Scientist: The target is a heavy-metal-associated domain-containing protein from Eubacteriales: MRVFMSKQYLLEGLCCEKCAAKIEKGINQLGGVQKAAVDPETTILSIDFKPDATADSLFEEIKKIVETNDPDVVIKNGVA

The starting nanobody, numbered sequentially along its chain, is: QVKLQESGGGLVQPGGSLRLSCASSVPVSTIDRNGWYRQAPGKQRELVAGIYSGGSTVYADSVKGRFTISRDDAKNTVFLQMNSLTTEDTAVYYCNALKFEYELFIPYWGQGTQVTVSS

Here is the predicted structure of the unmutated complex.
Amino acid sequence: MRVFMSKQYLLEGLCCEKCAAKIEKGINQLGGVQKAAVDPETTILSIDFKPDATADSLFEEIKKIVETNDPDVVIKNGVA
Amino acid sequence: QVKLQESGGGLVQPGGSLRLSCASSVPVSTIDRNGWYRQAPGKQRELVAGIYSGGSTVYADSVKGRFTISRDDAKNTVFLQMNSLTTEDTAVYYCNALKFEYELFIPYWGQGTQVTVSS
């Protein structure tokens, strides 16, 4: 049985449902991503990674997709 | 665990103002996003305003220019200044916090405070 690696990010400043949908779609097309969802109300991005991928290895591509679809959004892991 | 307590609700005439407060049991500097939501009878709860730890704010279209969310780290409190109120603003207002814990953004909710706009 494989264990999916999951990660949440906060999309700081996201205020557009269309932008949320574009980000979600773009991340779902990324290799190594099993499933991604953006909640437009909470602005939480949730990603389940495929077993051979890690959040760290894909982060720069995820960030680029977010910034391309909404340049004012900052992707955050959370305050320590 | 984060505990949130709202205050400042009440009855106000159209065109009036109210300031809601949300006291937090933890430093607001440790909260990733604070929000105010509202729910009118028979309607879904909706986000009114949000403020992120980085200082960014978001507002529902229906309140832009009239409402302002802010945080005061020294008072450990989140505020919602509501100006130019209309009867359509009548709702229970809830304070919300998203705090990163255990690899997840965990939501915490206050109990709500009633705002009634009536002539």
């Amino acid at each position: 049985m494989r264990v999916f690696m999951s990660k949440q990010y906060l999309l700081e400043g996201l205020c557009c449902e269309k932008c949320a949908a574009k980000i979600e779609k773009g991340i779902n097309q990324l290799g190594g991503v099993q499933k991604a969802a953006v909640d437009p109300e909470t602005t939480i991005l949730s990603i389940d990674f495929k077993p051979d991928a890690t959040a760290d290895s894909l982060f720069e591509e995820i960030k680029k997709i977010v910034e391309t679809n909404d340049p004012d959004v900052v992707i955050k892991n959370g305050v320590a | 665990q984060v505990k949130l307590q709202e205050s400042g609700g009440g009855l106000v005439q159209p065109g009036g103002s109210l300031r809601l407060s949300c006291a937090s049991s933890v430093p607001v500097s440790t909260i990733d996003r604070n929000g105010w939501y509202r729910q009118a009878p028979g309607k879904q709860r909706e986000l009114v305003a949000g403020i992120y730890s980085g200082g960014s704010t978001v507002y529902a279209d229906s309140v832009k220019g009239r409402f302002t969310i802010s945080r005061d780290d020294a008072k450990n409190t989140v505020f919602l200044q509501m100006n130019s109120l209309t009867t359509e603003d009548t709702a229970v207002y809830y304070c919300n916090a998203l705090k990163f814990e255990y690899e997840l953004f965990i939501p915490y909710w206050g109990q709500g405070t009633q705002v009634t706009v009536s002539s």

Colleague: Every structure and outcome here is a computed prediction, plausible but unconfirmed by measurement.

Scientist: What does the first step, F100->L in the binder's CDR3, do?

Colleague: It is predicted to be advantageous. Phenylalanine lies against target N77 and G78, while leucine keeps only G78. A smaller hydrophobic side chain may fit this loop more easily, though the contacts don't explain the gain. L100 enters the parent sequence, the best design so far.

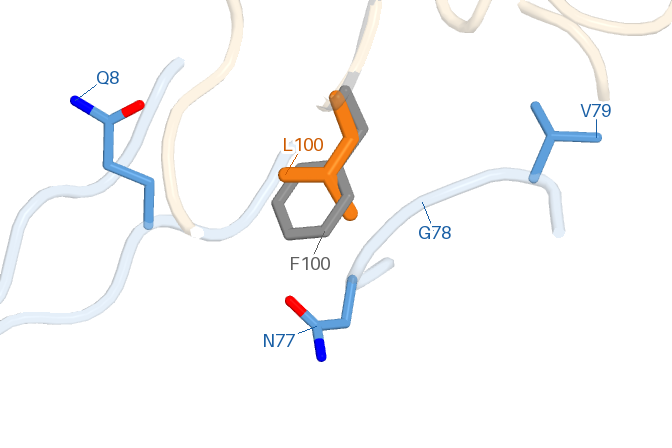
F100->L beside target Q8, N77, G78 and V79, with the old side chain gray, the new one orange and target residues blue. Throughout, dashed lines are the polar contacts of just the one model drawn; the description keeps to bonds found in a majority of the models.

Scientist: And Y52->N, in CDR2?

Colleague: That is predicted to be severely damaging. Tyrosine covers target L10, E12 and G13 and hydrogen-bonds to T43. With asparagine, no reliable binding arrangement emerges, perhaps because it is too short to span that patch.

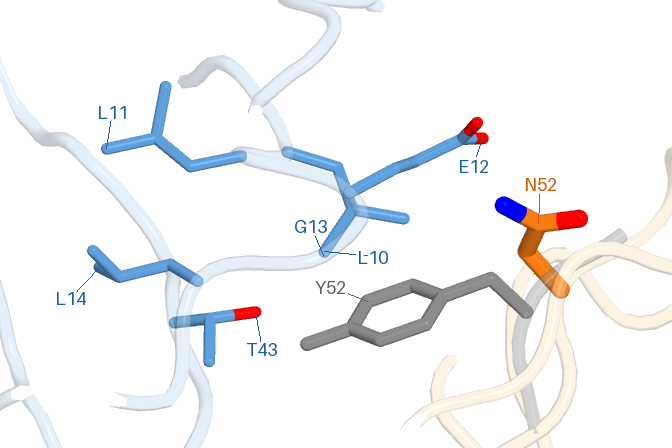
Y52->N with target L10 through L14 and T43.

Scientist: What about E103->G in CDR3?

Colleague: The swap is predicted to be damaging. Glutamate forms a salt bridge with target K7. Glycine gives that up, and the binder sits differently, with a backbone hydrogen bond to target S46. The charge pair probably helps position the loop.

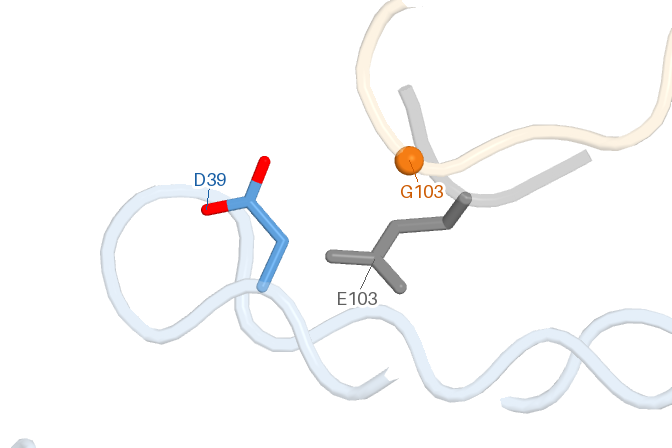
E103->G near target D39, with the old binder overlaid on the new pose.

Scientist: How does D32->G in CDR1 fare?

Colleague: It is predicted to be advantageous. Aspartate rests against target G78 and V79, hydrogen-bonding to the V79 backbone, whereas glycine only grazes target L10 and V79. However, binder L100 now reaches target V79, and binder E103 settles against target K7. Removing the side chain may let CDR3 seat better. G32 joins the parent sequence.

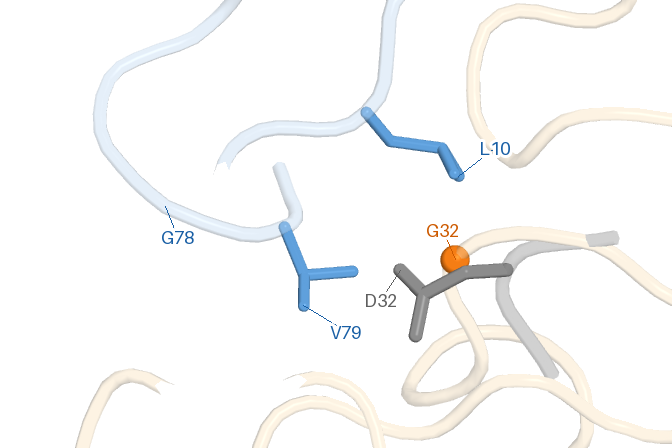
D32->G beside target L10, G78 and V79.

Scientist: What happens with G54->N in CDR2?

Colleague: This one is predicted to be damaging. Glycine hydrogen-bonds to target E12 through its backbone. Asparagine touches E12 and also hydrogen-bonds to it, but the backbone bond is gone, which may be a poor trade.

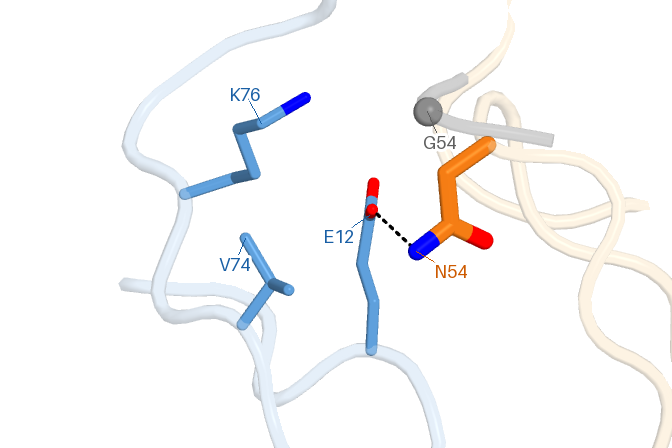
G54->N among target E12, V74 and K76.

Scientist: And Y52->H?

Colleague: Histidine is predicted to be damaging. It keeps tyrosine's contacts with target L10 and E12 and the hydrogen bond to T43. Elsewhere, binder L47 gains target E41, but binder L100 leaves target G78 and V79. The smaller ring may preserve local contacts by shifting the rest of the binder.

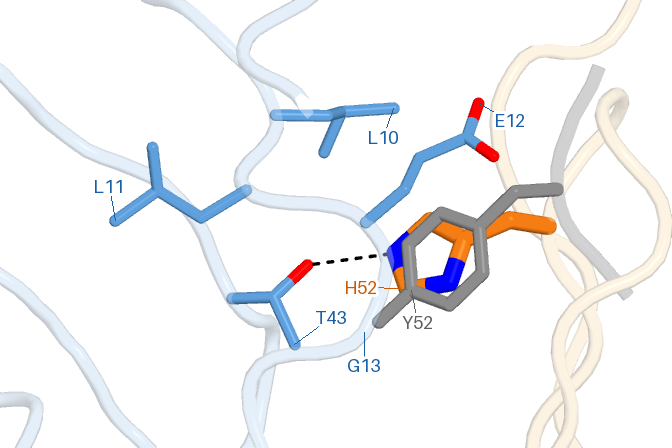
Y52->H with target L10 through G13 and T43.

Scientist: Suppose L100->N and L104->V come together in CDR3?

Colleague: The pair is predicted to be strongly damaging. N100 keeps target G78 but loses V79, while V104 touches target Q8 as leucine does. Binder Y37 gains a hydrogen bond to target E41, but binder L98 separates from target I44. Reduced hydrophobic contact is a plausible cause, though neither swap can be blamed alone.

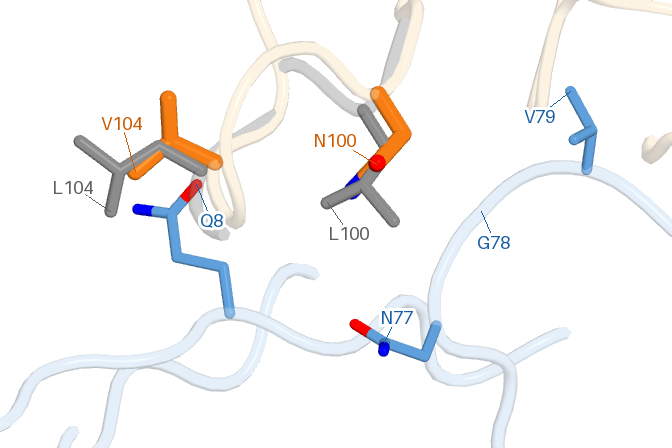
L100->N and L104->V near target Q8, N77, G78 and V79.

Scientist: What does L98->I do in the same loop?

Colleague: It is predicted to be very damaging. Leucine meets target I44, and isoleucine adds L10 and T42. Binder R45 even gains a salt bridge to target E41. Yet binder E103 loses its salt bridge to target K7 and its backbone pairing with Q8. Branching close to the backbone may pull CDR3 out of line with that strand.

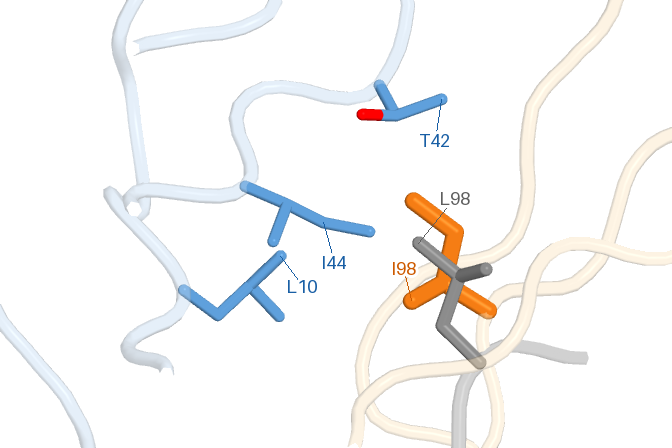
L98->I facing target L10, T42 and I44.

Scientist: And L98->H?

Colleague: That too is predicted to be very damaging. Histidine still touches target I44, but binder F105 loses its own contact there, and binder L100 loses target V79. Although binder R33 gains contacts, a polar ring seems ill suited to this hydrophobic spot.

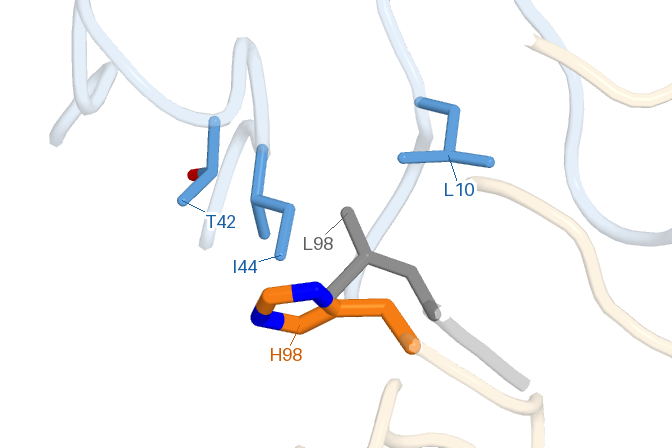
L98->H facing target L10, T42 and I44.

Scientist: How about Y52->S with S53->L in CDR2?

Colleague: Together they are predicted to be severely damaging. The step removes the tyrosine ring from target L10 and E12, its bond to T43, and a serine that hydrogen-bonds to target E12 and the V79 backbone. The binder can no longer be placed with confidence, and either swap could be responsible.

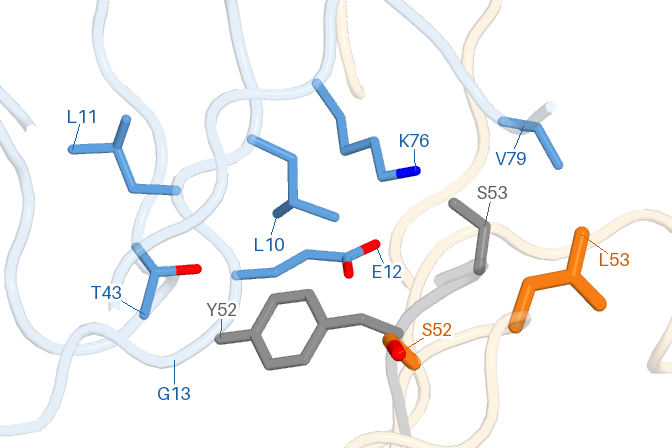
Y52->S and S53->L with target L10 through G13, T43, K76 and V79.

Scientist: What comes of Y52->F with L104->Y?

Colleague: This step is predicted to be strongly damaging. F52 still lies against target L10 and E12 but lacks the hydroxyl that bonds to T43. Y104 keeps target Q8 and adds S6. The missing hydrogen bond is a reasonable suspect, but the swaps aren't tested separately.

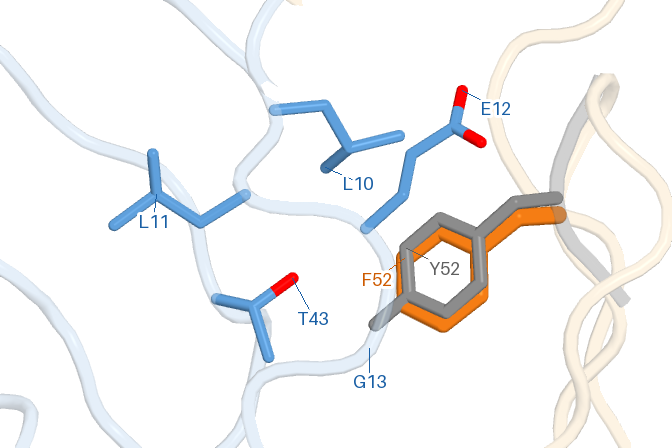
Y52->F with target L10 through G13 and T43.

Scientist: And F105->S in CDR3?

Colleague: Serine is predicted to be highly damaging. Phenylalanine spreads across target Q8, Y9, L10 and I44 while its backbone hydrogen-bonds to Q8. Without the ring there is no trustworthy model of the complex, suggesting that it anchors CDR3 on these strands.

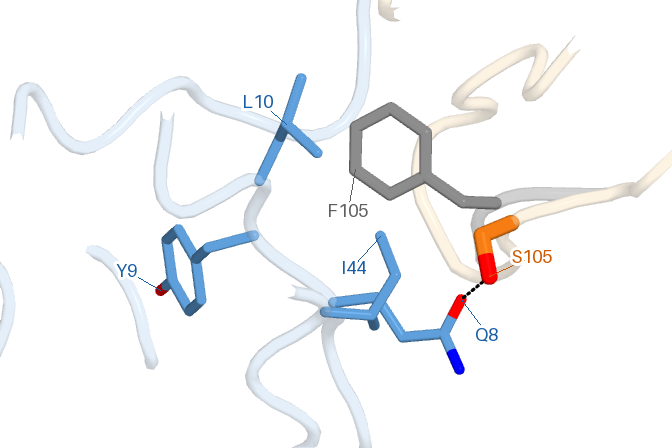
F105->S against target Q8, Y9, L10 and I44.

Scientist: What about G54->D?

Colleague: It is predicted to be strongly damaging. Aspartate gains a salt bridge with target K76, but loses glycine's backbone bond to target E12 and puts a negative charge beside that glutamate. Binder S53 also loses its hydrogen bond to E12, and binder R33 its bond to target E41. Repulsion probably outweighs the bonds gained here and elsewhere.

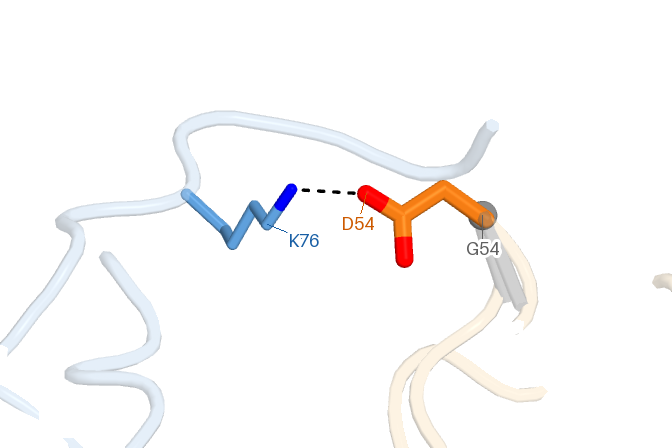
G54->D near target K76, with the old binder overlaid on the new pose.

Scientist: How do S29->F in CDR1 and L98->T in CDR3 fare?

Colleague: The combination is predicted to be severely damaging. S29 only brushes target V79, while L98 rests on target I44. The variant has no dependable placement, so the cause is unclear. Losing leucine would fit the other swaps at 98, but the bulky F29 may contribute.

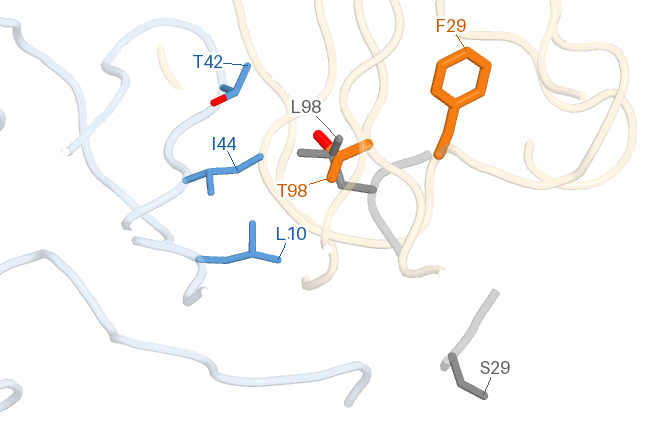
L98->T and S29->F, shown with target L10, T42 and I44.

Scientist: And R33->Q in CDR1?

Colleague: Glutamine is predicted to be very damaging. Arginine lies along target T42 and hydrogen-bonds to the E41 backbone. Glutamine merely skims target L10, T42 and T43, apparently lacking the reach for that bond.

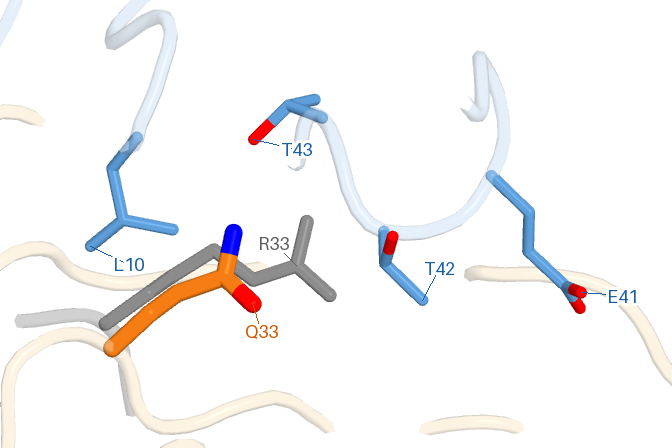
R33->Q near target L10, E41, T42 and T43.

Scientist: What happens with G54->V plus L104->F?

Colleague: They are predicted to be advantageous. Valine keeps the backbone bond to target E12 and adds side-chain contact with E12 and V74. F104 retains target Q8 and reaches S6, and binder S53 gains a backbone bond to target E12. Binder V58 loses target G13, as in several damaging steps, so that contact looks dispensable. Covering more surface without adding charge may explain the gain, though neither swap earns the credit alone. Both enter the parent sequence.

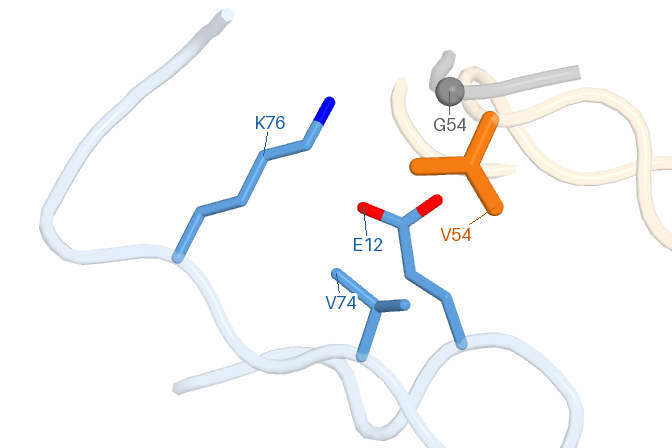
G54->V among target E12, V74 and K76.

Scientist: Which design is best overall?

Colleague: The one carrying D32->G, G54->V, F100->L and L104->F. It is predicted to be far better than the start, with a confidently modelled interface: QVKLQESGGGLVQPGGSLRLSCASSVPVSTIGRNGWYRQAPGKQRELVAGIYSVGSTVYADSVKGRFTISRDDAKNTVFLQMNSLTTEDTAVYYCNALKLEYEFFIPYWGQGTQVTVSS

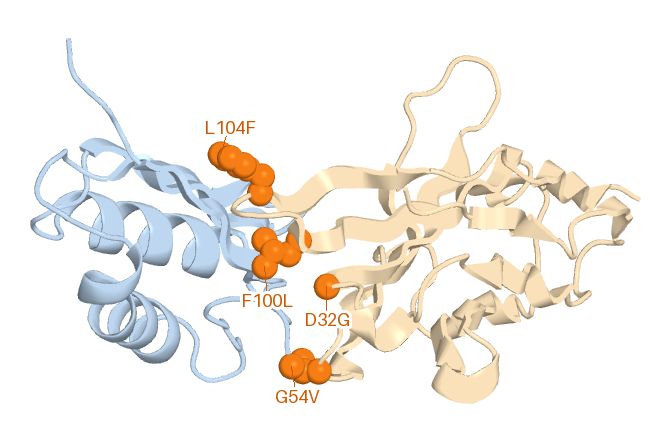
The final complex, with the target pale blue, the binder pale orange and side chains that differ from the start as orange spheres.

Scientist: So what does this target want from a binder?

Colleague: The predictions favor a CDR3 held along the target's strands: aromatic F105 over target Q8 to L10 and I44, acidic E103 paired with target K7, and leucine at 98 against target T42 and I44. They also favor binder Y52, with its ring on target L10 and E12 and its hydroxyl at T43, and the long binder R33 reaching the target's E41 backbone. Binder S53 adds hydrogen bonds to target E12 and K76.

Around that core, they prefer glycine at binder position 32, leucine at 100, and V54 together with F104. They argue against shrinking binder residues 33, 52, 103 or 105, reshaping L98 even to isoleucine, or placing an acid beside target E12.